# A minibinder for a bacterial four-helix bundle

A phenylalanine near the end of one helix was the landmark of this site, offering its aromatic ring beside a stretch of smaller hydrophobic side chains. The target was a bacterial four-helix bundle protein, and the binder a helical protein of 84 residues. All structures and outcomes below were computed predictions, not laboratory measurements.

Target sequence: MTLSIEVYRATSRFPVSERYGLTSQVRRAAVSVPSNIAEGFGREDTPDMLRFFRIARGSLFELRTQLLIARKLEFLPADDAPTELIEETDRVLQALIRSLQPDKPRPRHDKHPATTIELEVP

Starting binder: DNEFDIRALIKAFRIFQLSYPIVEIIKEESSEEDEEEEEEEERMKKVYKKFLKHLLRHVKRIDGDSEVKKELIKKIEEQLKELQ

Each variant was made from the baseline, the best design up to that point, and compared with it. Mutations were always in the binder, and the residues they are described as contacting belong to the target.

1. The first variant combined K11I, R14L, K46Q and K70R. Binder Lys11 had lain against target Val92, Ala95 and Leu96, while Arg14 touched Val92 and formed a salt bridge with Glu88. Lys46 and Lys70 had no lasting contacts. What these mutations did to predicted binding was weaken it greatly. No reliable placement of the binder emerged. Leucine could not keep the salt bridge, and isoleucine may have been a poor substitute for the long, flexible stem of lysine.

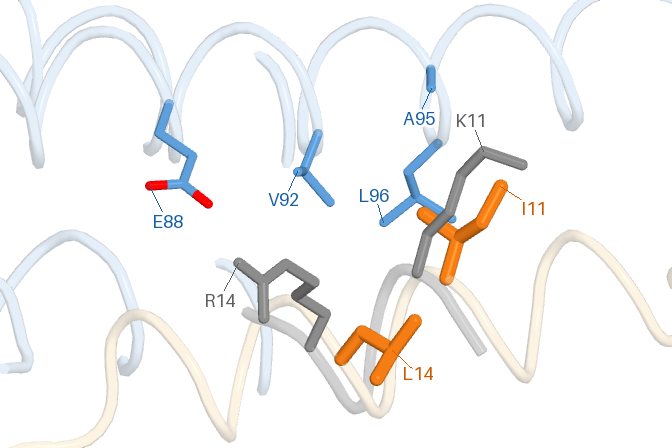
K11I and R14L near target Glu88, Val92, Ala95 and Leu96, with old side chains gray, new ones orange and target residues blue, as in all close-ups. Only one of the repeated predictions is pictured each time, with dashes for its possible hydrogen bonds; the text counts only contacts that most of the models share.

2. Next came L18H, S19A and L55Y. Binder Leu18 had touched target Glu88 and Thr89, and Ser19 had touched Pro34; their backbones hydrogen-bonded to Leu3 and Ser4, respectively. Leu55 rested on Phe41. With these mutations included, the binder was predicted to fall far short of the baseline. Its position became uncertain, perhaps because both leucines gave way to more polar rings of a different shape.

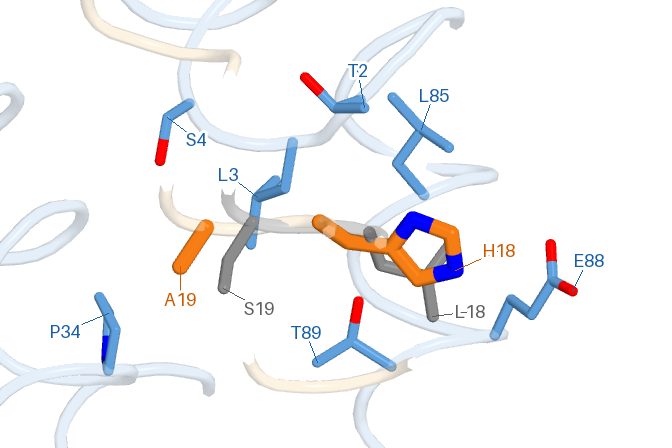
L18H and S19A on the earlier pose, near target Leu3, Ser4, Pro34, Glu88 and Thr89.

3. This variant carried S30T, E33S, E36D and E37D. Binder Ser30 and Glu33 had no steady partners, Glu36 formed a salt bridge with target Arg19, and Glu37 touched Tyr8. Following these mutations, the complex showed greatly improved predicted binding, and the variant became the baseline. Thr30 met Thr23 and hydrogen-bonded to Arg27, which also formed a salt bridge with Asp37; Ser33 and Asp36 made no steady contact. The binder shifted, giving up contacts with Leu3, Ile5 and Tyr8, and its Ile22, Val23 and Ile26 gained target Leu85, Ala30 and Val26, respectively. A polar anchor at Arg27 plausibly favored this new hydrophobic fit, although no mutation could be credited alone.

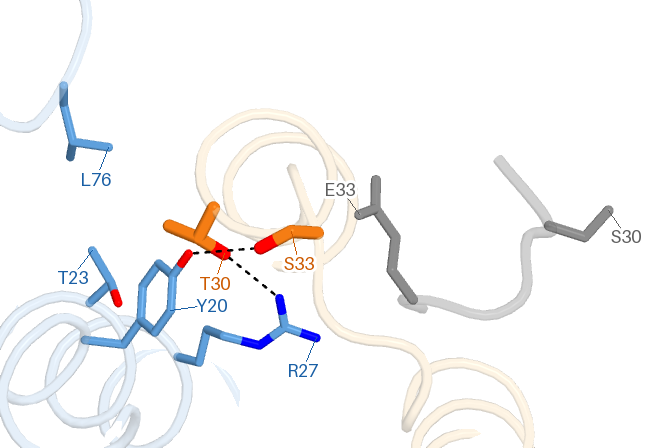
S30T and E33S, with the old binder laid onto the new pose, near target Tyr20, Thr23, Arg27 and Leu76.

4. F4L, I22A and T30F were tried together. Binder Phe4 had touched target Met49 and Leu100, Ile22 had touched Leu85 and Ile86, and Thr30 had engaged Thr23 and Arg27. The predicted outcome was a large loss of affinity. Leu4 kept the same partners, but Ala22 moved to Ile5 and Phe30 to Tyr8, Arg9 and Ser12. The binder slid back toward the target's N-terminus, probably because alanine offered too little hydrophobic surface and phenylalanine had no hydroxyl for Arg27.

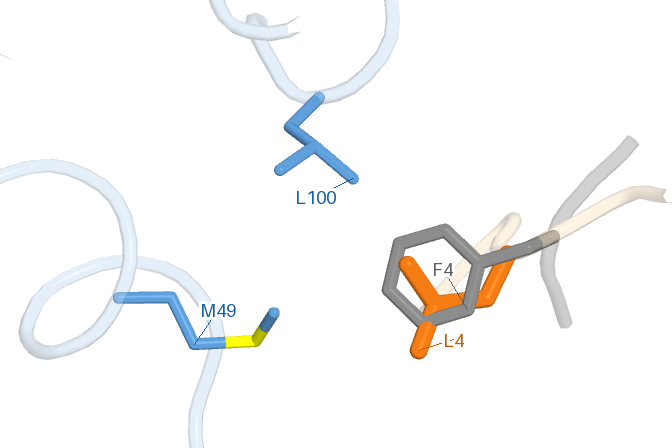
F4L, with the old binder laid onto the new pose, near target Met49 and Leu100.

5. The mutations here were S19D, D34A and L55F. Binder Ser19 had sat against target Pro34 and Leu55 against Phe41, while Asp34 had no regular partner. The computed call was much worse, with no dependable pose. Aspartate would have put a charge against a nonpolar proline, and the larger ring at position 55 may have crowded Phe41.

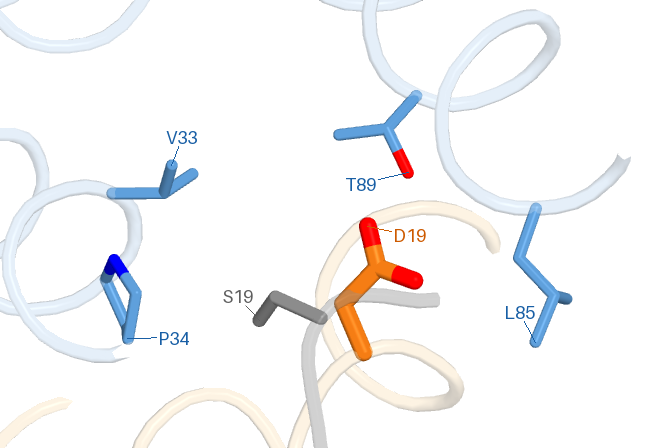
S19D on the earlier pose, near target Val33, Pro34, Leu85 and Thr89.

6. This variant joined A8S, K11S, R14K and E29K. Binder Ala8 had grazed target Leu96 and Ser99, Lys11 had covered Val92, Ala95 and Leu96, Arg14 had touched Val92, and Glu29 had paired with Arg71. As a result of the mutations, predicted affinity decreased sharply. New polar contacts did form: Ser8 hydrogen-bonded to Ser99, and Lys14 and Lys29 made salt bridges with Glu88 and Asp80, respectively. Ser11, however, only brushed Val92. The additions apparently did not make up for the lost hydrophobic cover and the broken Arg71 pairing.

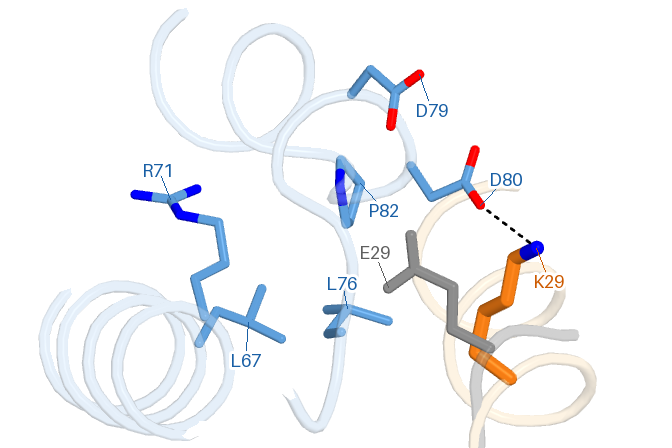
E29K near target Leu67, Arg71, Leu76, Asp79, Asp80 and Pro82.

7. N2K, I15L, E40R and F51M came next. Binder Asn2 had hydrogen-bonded to target Thr46 and the Glu44 backbone, and Glu40 had lightly touched Arg27 and Val31. Ile15 had nestled among Ile37, Val92 and Leu93, and Phe51 against Pro34, Ile37 and Ala38. The modelled effect on binding was to weaken it substantially. In a shifted pose, Lys2 touched Leu100, Leu15 reached only Thr89, Met51 kept only Ala38, and Arg40 had no steady partner. Both hydrophobic replacements left Ile37, suggesting that shape mattered here as well as hydrophobicity.

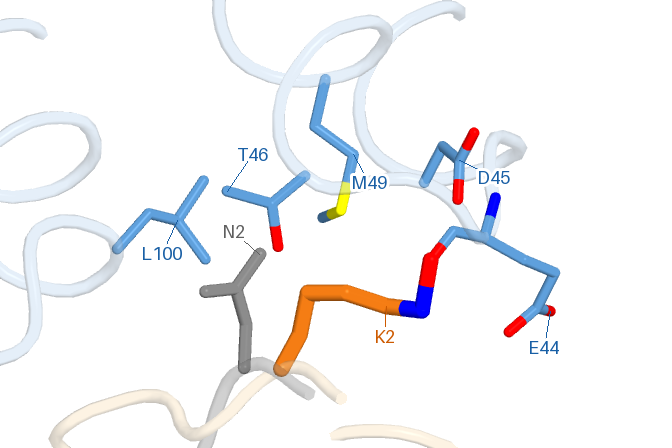
N2K, with the old binder laid onto the new pose, near target Glu44, Asp45, Thr46, Met49 and Leu100.

8. This variant contained K11I, I25W and T30E. Binder Lys11 had spanned target Val92, Ala95 and Leu96, Ile25 had rested on Pro82, and Thr30 had met Thr23 and Arg27. With these changes present, the binder was expected to underperform the baseline by a wide margin. The pose moved, leaving Ile11 on Val92 alone, Trp25 on Tyr8 and Arg27, and Glu30 without a lasting contact. The hydrophobic contacts with target Val26, Ala30 and Leu85 also disappeared, possibly because tryptophan was too bulky to sit where isoleucine had.

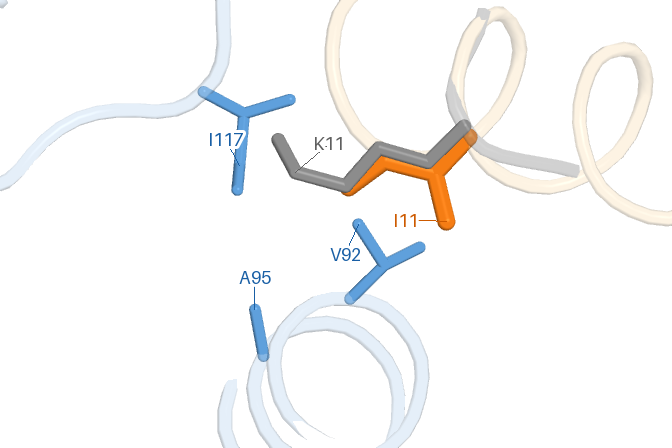
K11I, with the old binder laid onto the new pose, near target Val92, Ala95 and Ile117.

9. F4V, A8L and K11I all faced the same end of the site. Binder Phe4 had contacted target Met49 and Leu100, Ala8 had skimmed Leu96 and Ser99, and Lys11 had lain over Val92, Ala95 and Leu96. Following these mutations, modelled binding was severely impaired, and the binder could not be placed with confidence. Leucine may have needed more room than alanine left, and K11I was again a suspect.

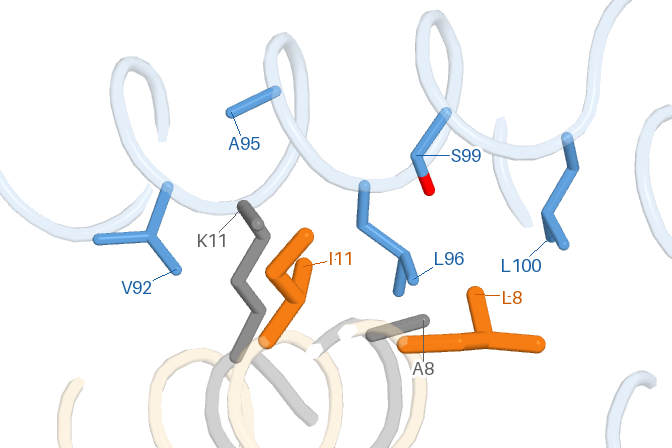
K11I and A8L on the earlier pose, near target Val92, Ala95, Leu96, Ser99 and Leu100.

10. The next combination was L18Y, I22V and K50A. Binder Leu18 had touched target Glu88 and Thr89, Ile22 had touched Leu85 and Ile86, and Lys50 had lain on Ala38 while pairing with Glu39. The prediction was a large loss of affinity, with no well-defined complex. Alanine could not form the salt bridge, and enlarging position 18 while trimming position 22 may have spoiled the fit along the target's helix.

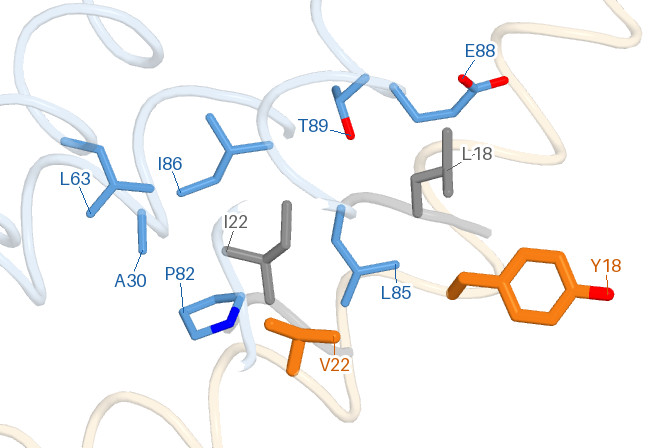
L18Y and I22V on the earlier pose, near target Leu85, Ile86, Glu88 and Thr89.

11. This variant brought together A12D, V23P, E40A and L55V. Binder Ala12 and Leu55 had both touched target Phe41, Val23 had touched Ala30 and Val31, and Glu40 had brushed Arg27 and Val31. The computed verdict was far worse, and the pose was unresolved. Aspartate would have set a charge against the Phe41 ring, valine had less reach than leucine, and proline probably disturbed the binder's first helix.

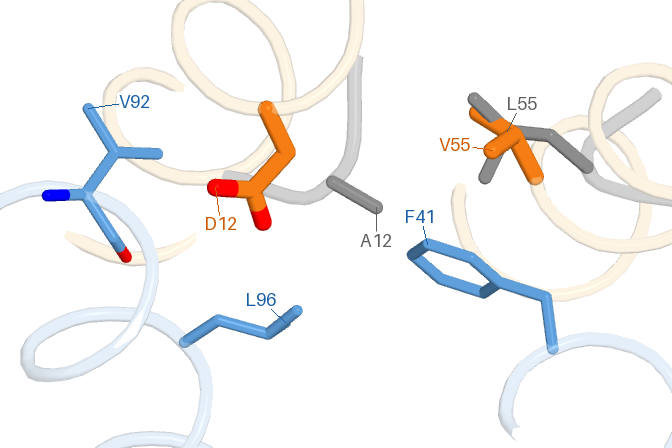
A12D and L55V near target Phe41, Val92 and Leu96.

12. K11P, Y48H and F51L followed. Binder Lys11 had covered target Val92, Ala95 and Leu96, Tyr48 had leaned on Pro34, and Phe51 had spread across Pro34, Ile37 and Ala38. As a result of these mutations, expected affinity fell steeply, and no trustworthy pose remained. Proline lacks the backbone NH that a helix uses for hydrogen bonding, and the other replacements likely reduced the cover over Pro34.

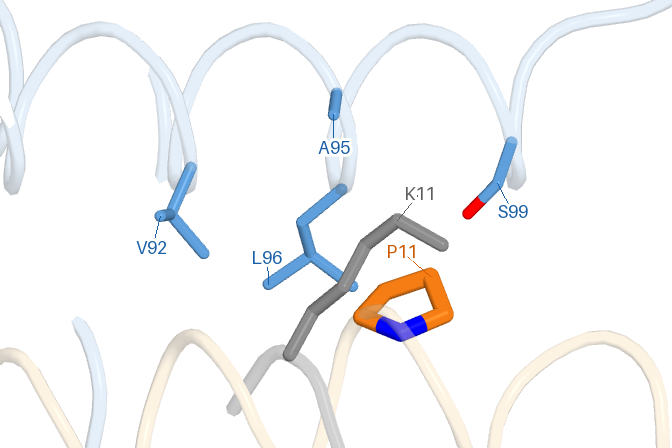
K11P on the earlier pose, near target Val92, Ala95, Leu96 and Ser99.

13. Here the mutations were L9I, I22G, F51M and H54S. Binder Leu9 had just reached target Phe41, and His54 had lain against Phe41 and Gly42. Ile22 had touched Leu85 and Ile86, and Phe51 had touched Pro34, Ile37 and Ala38. What the set did to predicted binding was weaken it markedly. Ile9 and Gly22 held no steady contacts, Ser54 only grazed Phe41, and Met51 traded Pro34 for Phe41. The binder again drifted toward the target's N-terminus, as it had with alanine at position 22, suggesting that Ile22 helped hold the baseline pose.

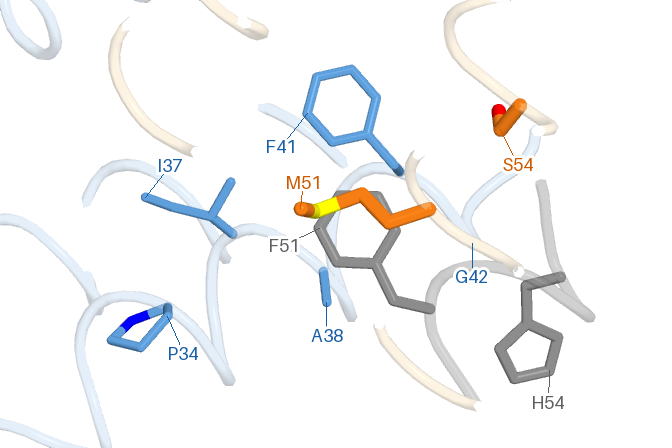
F51M and H54S near target Pro34, Ile37, Ala38, Phe41 and Gly42.

14. This variant carried F4L, I26V and I62V. Binder Phe4 had touched target Met49 and Leu100, Ile26 had touched Val26 and Arg27, and Ile62 had no steady contact. With these mutations included, the binder was predicted to outbind the baseline, and it became the new one. Leu4 moved onto Phe41, and binder Val26 kept the old partners while adding Ala30. Val62 still made no steady contact, and Asn2 lost its hydrogen bond to the Glu44 backbone. The smaller side chains may have allowed a closer fit. F4L had also appeared in the much weaker variant 4, so it was no guarantee of improvement.

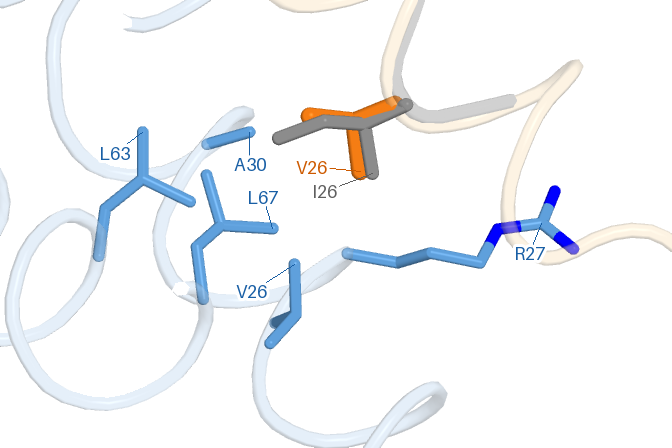
I26V near target Val26, Arg27, Ala30, Leu63 and Leu67.

15. I15V, K46E, H54S and H58Y were then combined. Binder Ile15 had contacted target Ile37, Val92, Leu93 and Leu96, while Lys46 had no regular partner. His54 had touched Phe41 and Gly42, and His58 had rested on Phe41 and hydrogen-bonded to its backbone. Following these mutations, the complex showed greatly impaired predicted binding. Val15 lost Leu96, Ser54 lost Gly42, and Glu46 stayed unengaged. Tyr58 kept the ring contact and reached Met49, but hydrogen-bonded to the Arg43 backbone instead. The pose shifted and binder Pro21 and Ile22 left Leu85, so changes at one end of the interface seemed to loosen the other.

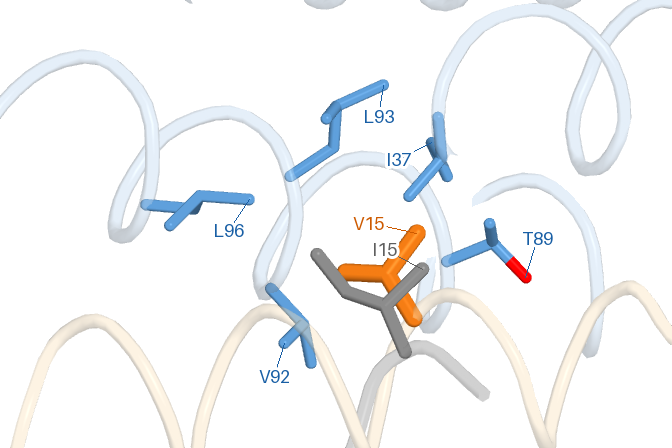
I15V near target Ile37, Thr89, Val92, Leu93 and Leu96.

16. This variant introduced K27V, V47I and K60E. Binder Lys27 had made slight contact with target Arg27, Val47 had sat on Pro34 and Ser35, and Lys60 had no lasting partner. The predicted outcome was essentially no change in affinity, and the baseline was kept. Ile47 retained its partners, the Val27 backbone hydrogen-bonded to Arg27, and Glu60 made no steady contact. Binder Asp36 gained a salt bridge with Arg27, while some contacts with Val31, Pro34 and Ile37 were lost. Gains and losses may simply have cancelled.

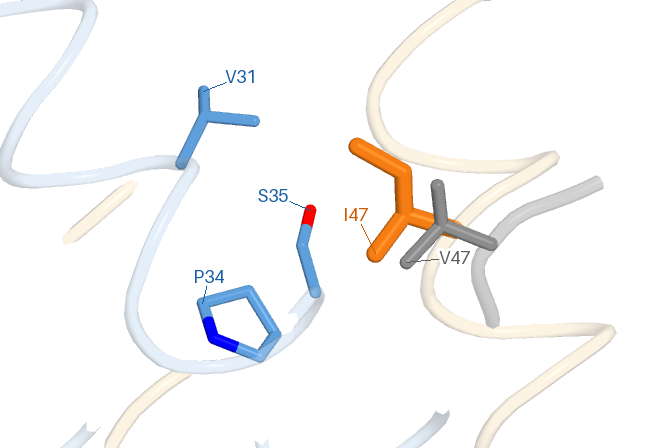
V47I near target Val31, Pro34 and Ser35.

The best design overall was variant 14, which carried S30T, E33S, E36D and E37D from variant 3 along with F4L, I26V and I62V. It had a confidently modelled interface and was predicted to bind far better than the starting design.

Final binder: DNELDIRALIKAFRIFQLSYPIVEIVKEETSESDEDDEEEEERMKKVYKKFLKHLLRHVKRVDGDSEVKKELIKKIEEQLKELQ

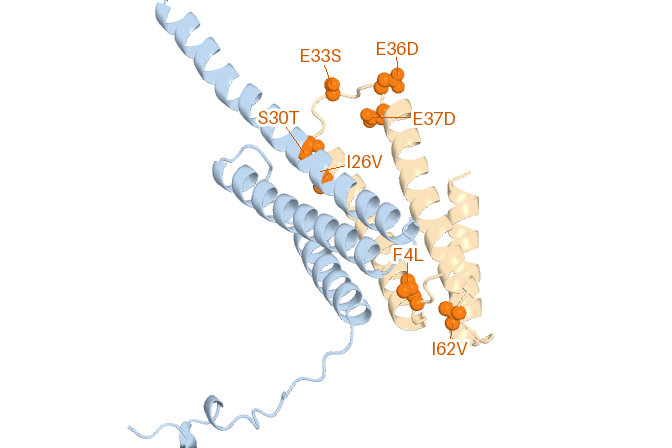
The final complex, with the target pale blue, the binder pale orange and side chains that differ from the start as orange spheres.

The predictions favored a binder that surrounded target Phe41 with a small Ala12, leucines at 4 and 55, and histidines at 54 and 58. In the middle of the site, they favored Ile15 among target Ile37, Val92, Leu93 and Leu96, with aromatic Tyr48 and Phe51 and a small, uncharged Ser19 around Pro34. Binder Lys11 appeared useful for its long stem over Val92, Ala95 and Leu96. Farther along, the preferred side chains were aliphatic: Leu18 at target Thr89, Ile22 at Leu85 and Ile86, and valines at 23 and 26 near Ala30. Polar residues lined the edges of the final model, with binder Thr30 against target Thr23 and Arg27, and salt bridges from binder Glu40 to Arg27, Glu29 to Arg71 and Lys50 to Glu39.

The predictions disfavored variants that shrank Ile22 or His54, replaced Lys11, Ile15 or Phe51, put rings at 18, 25, 30 or 55, set charges against Phe41 or Pro34, or added prolines to the first helix. Because mutations always came in groups, each of these warnings remained an inference. Overall, the models favored a close hydrophobic fit, and new polar contacts did not appear to compensate for losing it.